Interviewer: The target is a 4Fe-4S binding protein from Bacillota: MIKQKIVLSFPSNVVEQPFIYNLIKDYNWMVNLLKANINPRKEGRMVVEVTVQEDDYQRGLDYLQARGISIHPLEHEIVWLKDRCTQCGACSVICPTKALFMERPEMVISFDEAKCIVCGHCLKACPARAMEARF

The starting antibody Fv is: VH: QVQLQESGPGLVKPSETLSLTCTVSGGSISRSAWSWIRQPPGKGLEWIGYISGRHFRQYNPSLRSRVTISVDTSKNQFSLKLSSVTAADTAVYYCARLRFIVDSFNEYLDIWGQGTMVTVSS VL: DIQMTQSPSSLSASVGDRVTITCQASQDNGDDLNWYQQKPGKAPKLLIYDVTTLQTGVPSRFSGSGSGTDFTFTISSLQPEDIATYYCQQYDLQGLTFGLGTKVDIK

Designer: All structures here are modeled, so every effect on binding is a prediction rather than a measurement.

Interviewer: Numbering sequentially along each chain, heavy (HC) and light (LC), what does HC p.Tyr50Arg do?

Designer: HC Tyr50, in CDR-H2, packs against and hydrogen-bonds to target His72. The swap is predicted to be neutral, so the starting design remains the template. In a shifted pose, arginine keeps both interactions and adds a hydrogen bond to target Ser70. Either side chain apparently offers enough reach and a polar tip.

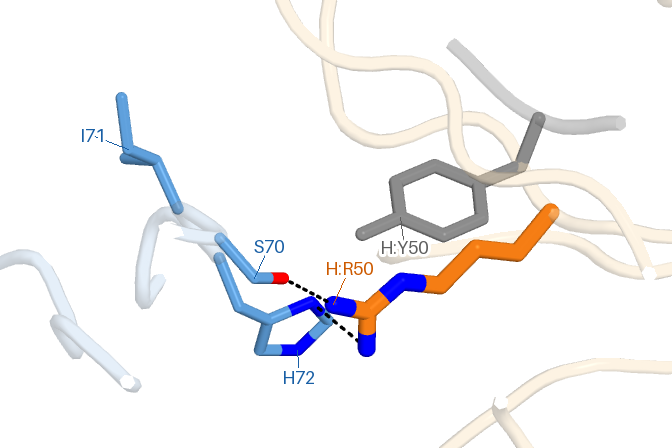
HC p.Tyr50Arg beside target Ser70, Ile71 and His72, with the old side chain gray, the new one orange and target residues blue. In every panel, a dashed line is a polar contact in that particular model; the text goes by what most predictions agree on, which may be fewer bonds.

Interviewer: What if that swap comes with HC p.Ser32His and p.Phe56Ile?

Designer: HC Ser32, in CDR-H1, has no consistent partner, while HC Phe56 rests on target Gln65, Ser70 and Ile71. Predicted affinity increases, and this mutant becomes the template. The pose shifts: HC His32 meets target Phe135, HC Arg50 hydrogen-bonds to the backbone of target Ile71, and HC Ile56 nestles against target Leu61, Ile71 and Pro73. The ring contact and the nonpolar fit may both help, though neither is isolated.

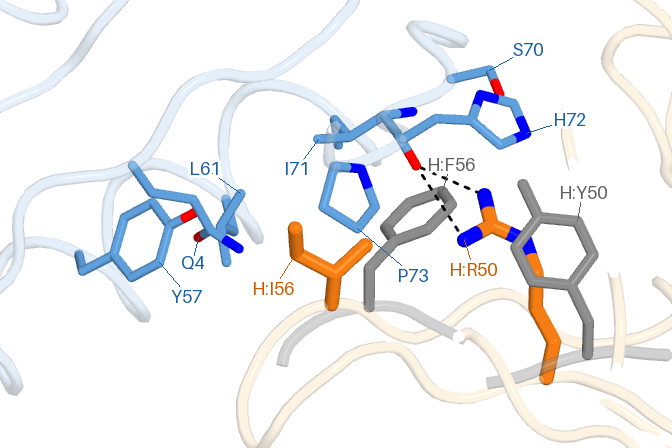
HC p.Phe56Ile and p.Tyr50Arg near target Leu61, Ile71, His72 and Pro73.

Interviewer: How about HC p.His55Leu, p.Arg99Glu and p.Phe100His?

Designer: HC His55 packs on target Ile2, Glu54 and Tyr57 and hydrogen-bonds to Glu54 and Gln58. In CDR-H3, HC Arg99 forms a salt bridge with target Glu75 and touches Phe135, while HC Phe100 lies against target Val7 and His72. The combination is predicted to be strongly deleterious, leaving the template unchanged. No reliable pose emerges. Leucine cannot make histidine's side-chain hydrogen bonds, and glutamate might repel target Glu75.

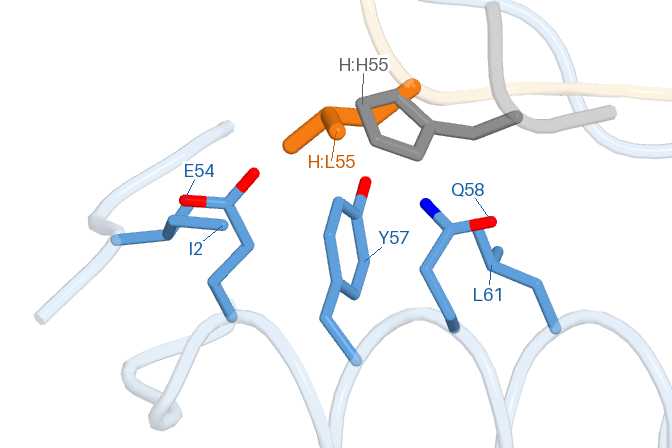
HC p.His55Leu with target Ile2, Glu54, Tyr57, Gln58 and Leu61.

Interviewer: And HC p.Arg57Tyr, p.Arg99Gln and p.Phe100Leu?

Designer: HC Arg57 hydrogen-bonds to target Gln58 and, through its backbone, Gln65. The other two hold the contacts just described. Predicted affinity decreases, so the swaps are dropped. In a shifted pose, HC Tyr57 hydrogen-bonds to target Asp62, HC Gln99 only grazes target Arg134 and Phe135, and HC Leu100 leaves target Val7, touching His72 and Phe135. The lost salt bridge and lost Val7 packing could each contribute.

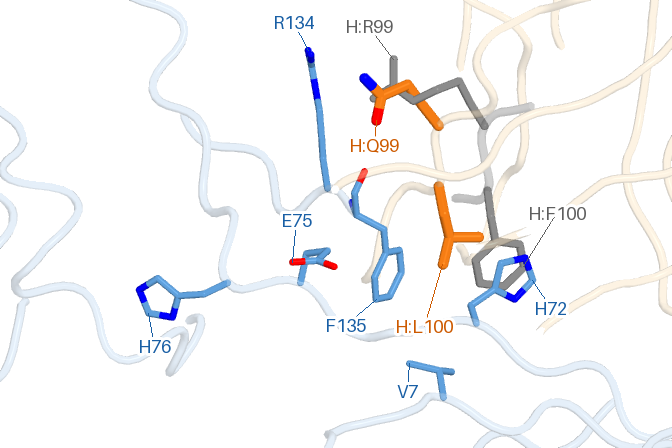
HC p.Phe100Leu and p.Arg99Gln among target Val7, His72, Glu75 and Phe135.

Interviewer: What happens with HC p.Arg31Met, p.Phe100Thr and p.Val102Met?

Designer: HC Arg31 hydrogen-bonds to the backbone of target Arg134 and Phe135, HC Phe100 covers target Val7 and His72, and HC Val102 brushes target Val7, Arg45, Leu74 and Ile117. Predicted affinity decreases sharply, and the template stays. The mutant's placement is uncertain. Threonine may cover too little of the phenylalanine's patch, but either methionine could also be responsible.

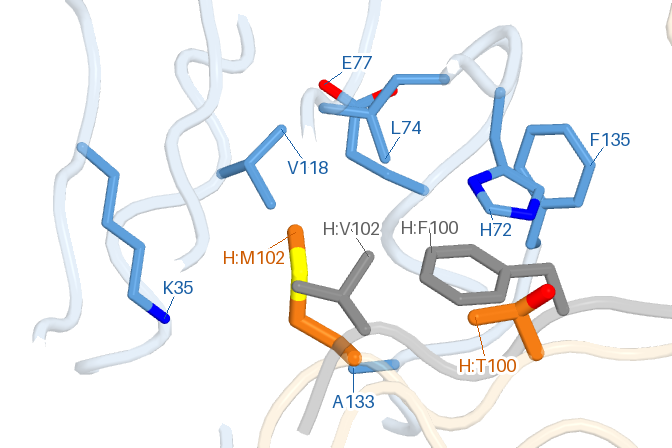
HC p.Val102Met and p.Phe100Thr with target Lys35, His72, Leu74 and Phe135.

Interviewer: What about HC p.Ser52Ala, p.His55Gly and p.Phe100Leu?

Designer: HC Ser52 sits against target Pro73, HC His55 holds the target helix around Glu54, and HC Phe100 rests on target Val7 and His72. This set is predicted to be deleterious and is left behind. Without a dependable pose, I can only infer that removing two rings costs packing and, for histidine, hydrogen bonds.

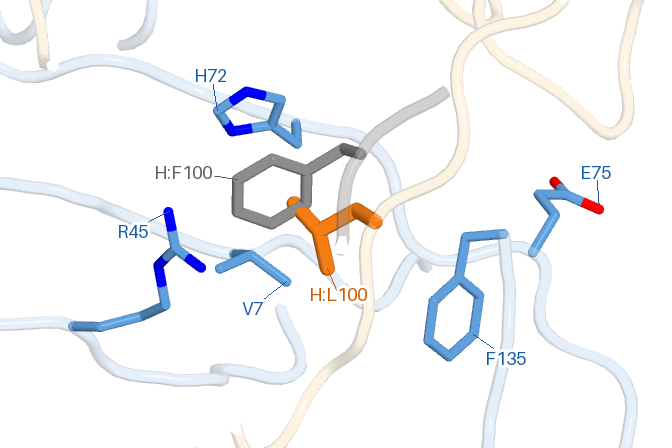
HC p.Phe100Leu near target Val7, Arg45, His72, Glu75 and Phe135.

Interviewer: Suppose the swaps are HC p.Ser52Arg, p.Phe100His and p.Phe105Tyr?

Designer: The first two positions contact the target as before, and HC Phe105 leans on target Ser9 and Arg45. A large decrease in affinity is predicted, so the template holds. The mutant finds no convincing pose. Arginine might crowd target Pro73, and histidine may suit target Val7 less well than phenylalanine does.

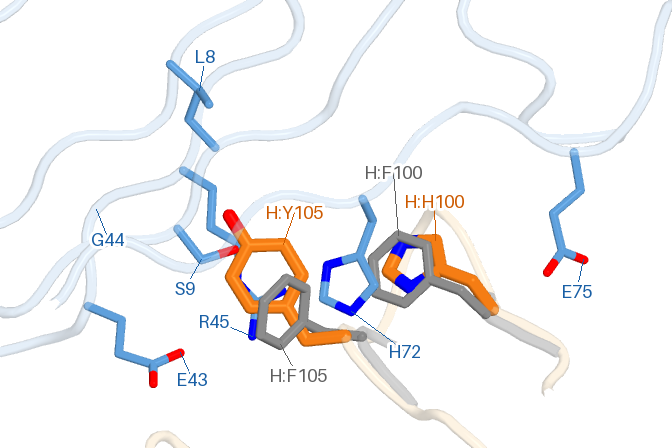
HC p.Phe105Tyr and p.Phe100His, overlaid on the template's pose, near target Ser9, Arg45 and His72.

Interviewer: How do HC p.Arg50Asp and p.Ile56Val fare?

Designer: HC Arg50 engages target Ile71 and His72, and HC Ile56 fits against target Leu61, Ile71 and Pro73. The pair is predicted to be highly deleterious, and neither is kept. There is no trustworthy pose to inspect. Both side chains get shorter, and aspartate cannot donate a hydrogen bond to a backbone carbonyl, so this patch may lose its grip.

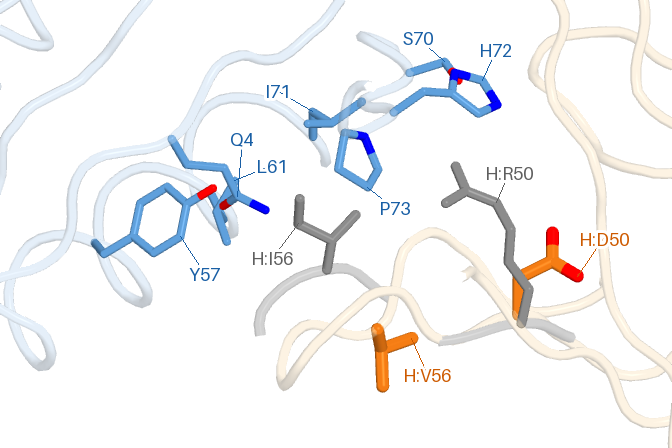
HC p.Ile56Val and p.Arg50Asp, overlaid on the template's pose, beside target Leu61, Ile71, His72 and Pro73.

Interviewer: What comes of HC p.Arg31Lys with LC p.Gly30Asp and p.Asp32Leu?

Designer: HC Arg31 holds the target's last two residues, whereas LC Gly30 and Asp32, in CDR-L1, make no lasting contact. These swaps are predicted to be beneficial, and all enter the template. LC Asp30 forms salt bridges with target Lys42 and Arg45. LC Leu32 just skims target Arg45, as HC Lys31 does target Glu75 and Phe135. Placing an acid beside two basic residues is a plausible explanation, though the swaps act together.

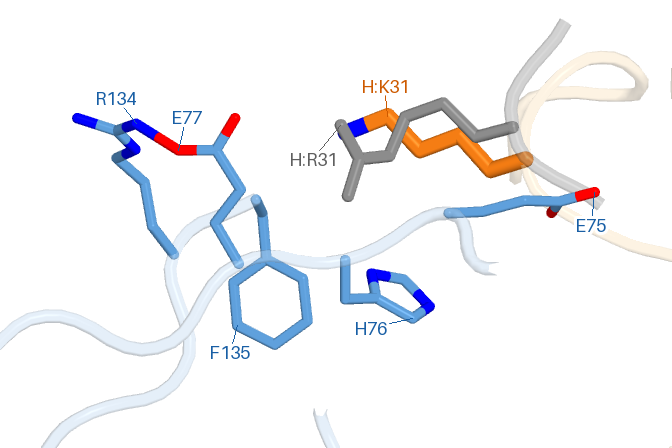
HC p.Arg31Lys near target Glu75, Arg134 and Phe135.

Interviewer: And HC p.Arg50Ala alone?

Designer: HC Arg50 still packs on target His72 and hydrogen-bonds to the Ile71 backbone. Predicted affinity decreases, so arginine stays. Alanine makes no stable contact, and the salt bridge between HC Arg54 and target Glu54 disappears too. Since tyrosine and arginine perform similarly, reach and hydrogen bonding probably matter more here than positive charge.

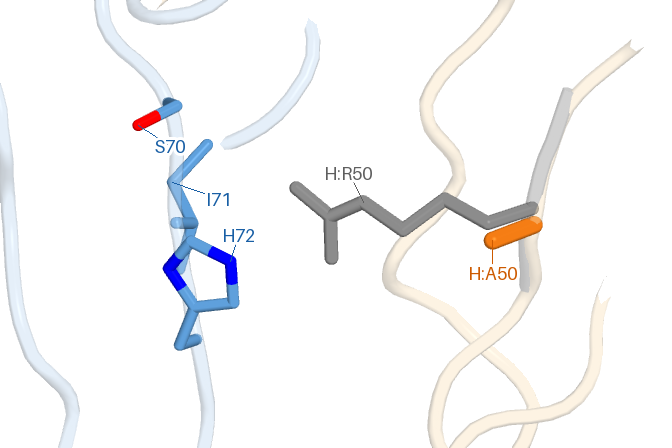
HC p.Arg50Ala facing target Ser70, Ile71 and His72.

Interviewer: What about HC p.Lys31Pro and p.Phe105Arg with LC p.Leu93Glu?

Designer: HC Lys31 lightly touches target Glu75 and Phe135, HC Phe105 now packs on target Val7 and Arg45, and LC Leu93, in CDR-L3, lies across target Ser9, Phe10, Pro11 and Glu43. The mutant is predicted to be deleterious and is set aside. The pose shifts, with HC Pro31 against target Glu75, HC Arg105 occupying much of the leucine's patch, and LC Glu93 displaced toward target Gln65. Glutamate probably suits that partly nonpolar, partly acidic patch poorly, though it is not tested alone.

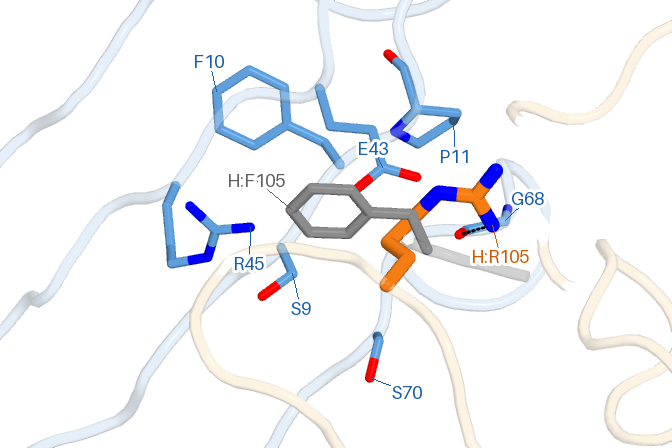
HC p.Phe105Arg among target Ser9, Phe10, Pro11, Arg45 and Gly68.

Interviewer: What does HC p.Phe105Gly do?

Designer: It removes the ring lying on target Val7 and Arg45. An increase in affinity is predicted, making this the template. Glycine hardly touches the target, but the backbones of HC Val102 and Asp103 gain hydrogen bonds to target Arg45, which loses its salt bridge with LC Asp30. Extra room or flexibility may let CDR-H3 settle around that arginine.

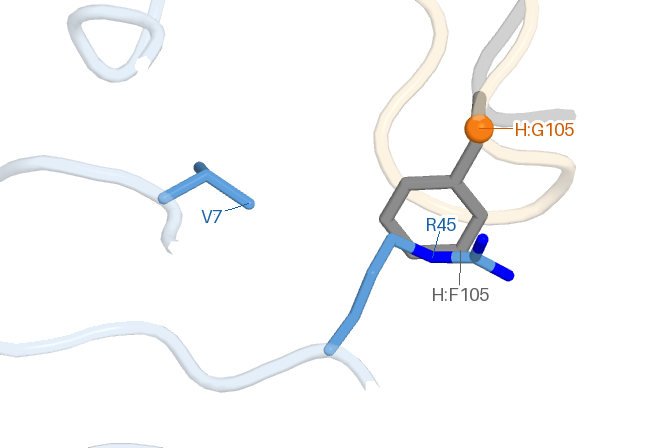
HC p.Phe105Gly beside target Val7 and Arg45.

Interviewer: How about HC p.Ser52Ala with LC p.Tyr91Val?

Designer: HC Ser52 touches target Pro73, and LC Tyr91 hydrogen-bonds to target Ser70. The pair is predicted to be beneficial and joins the template. Alanine keeps the proline contact, while valine has no regular partner. Nothing new forms, so the contacts do not explain the gain. It does suggest that the earlier mutant containing HC Ala52 suffers from its other swaps.

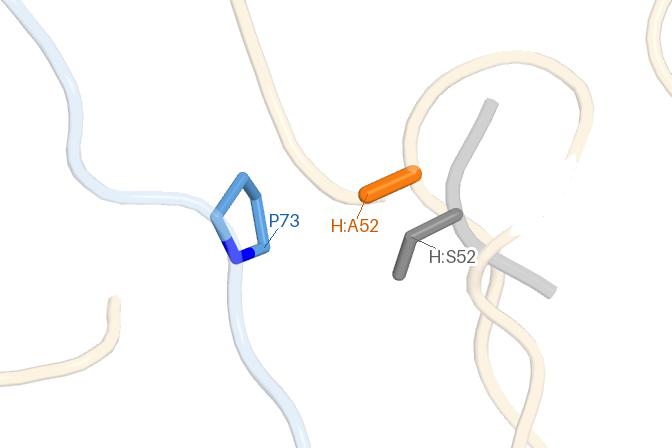
HC p.Ser52Ala next to target Pro73.

Interviewer: And LC p.Asp30Trp?

Designer: LC Asp30 has a salt bridge with target Lys42. The predicted effect is neutral, so aspartate remains. Tryptophan packs along target Arg41 and Lys42, perhaps making up for the lost charge pair by lying against their long side chains.

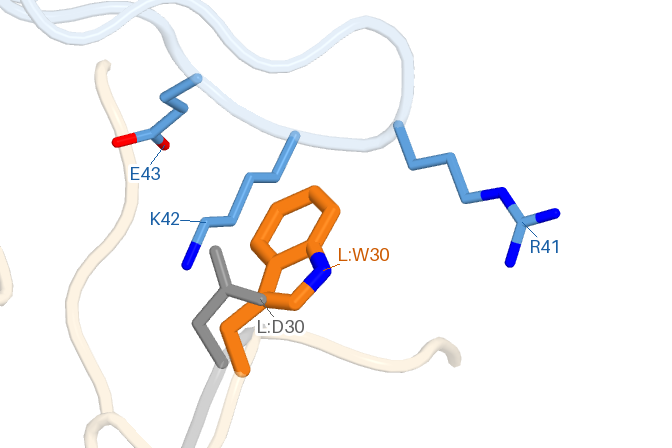
LC p.Asp30Trp with target Arg41, Lys42 and Glu43.

Interviewer: Which design comes out best overall?

Designer: The template carrying HC p.Arg31Lys, p.Ser32His, p.Tyr50Arg, p.Ser52Ala, p.Phe56Ile and p.Phe105Gly, with LC p.Gly30Asp, p.Asp32Leu and p.Tyr91Val. Its predicted affinity is far above the starting design's, with moderate confidence in the modeled interface.

Its sequence is: VH: QVQLQESGPGLVKPSETLSLTCTVSGGSISKHAWSWIRQPPGKGLEWIGRIAGRHIRQYNPSLRSRVTISVDTSKNQFSLKLSSVTAADTAVYYCARLRFIVDSGNEYLDIWGQGTMVTVSS VL: DIQMTQSPSSLSASVGDRVTITCQASQDNDDLLNWYQQKPGKAPKLLIYDVTTLQTGVPSRFSGSGSGTDFTFTISSLQPEDIATYYCQQVDLQGLTFGLGTKVDIK

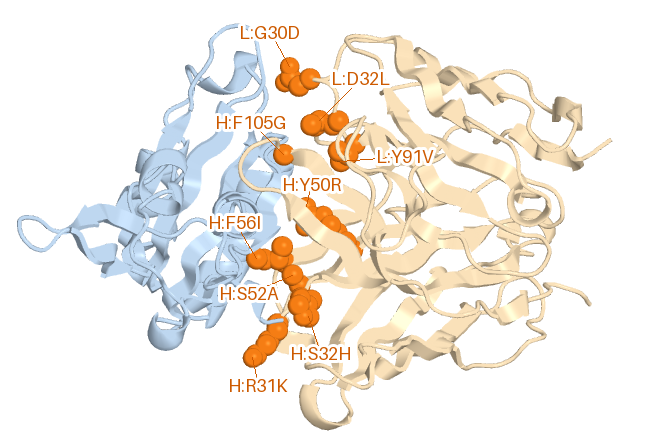
The whole final complex, target pale blue and binder pale orange, with side chains that differ from the start as orange spheres.

Interviewer: So what does this target want from a binder?

Designer: The predictions favor a firm hold on the target strand from Ser70 to Pro73: a long hydrogen-bonding side chain at HC position 50, with small Ala52 and nonpolar Ile56 alongside. Around it, they favor HC His55 at the Glu54 helix, HC Phe100 over target Val7 and His72, HC His32 and Arg99 against target Phe135, and LC Leu93 by target Phe10 and Pro11, although this support comes from combined swaps. Near target Arg45 they prefer glycine at HC position 105, with the loop's backbone supplying hydrogen bonds. Target Lys42 accepts either aspartate or tryptophan at LC position 30.

They argue against shortening HC position 50 and, less conclusively, against removing the charge at HC position 99, putting an acid at LC position 93, or replacing HC His55 or Phe100. Every mutant that changes that phenylalanine loses predicted affinity, though always in company with other swaps.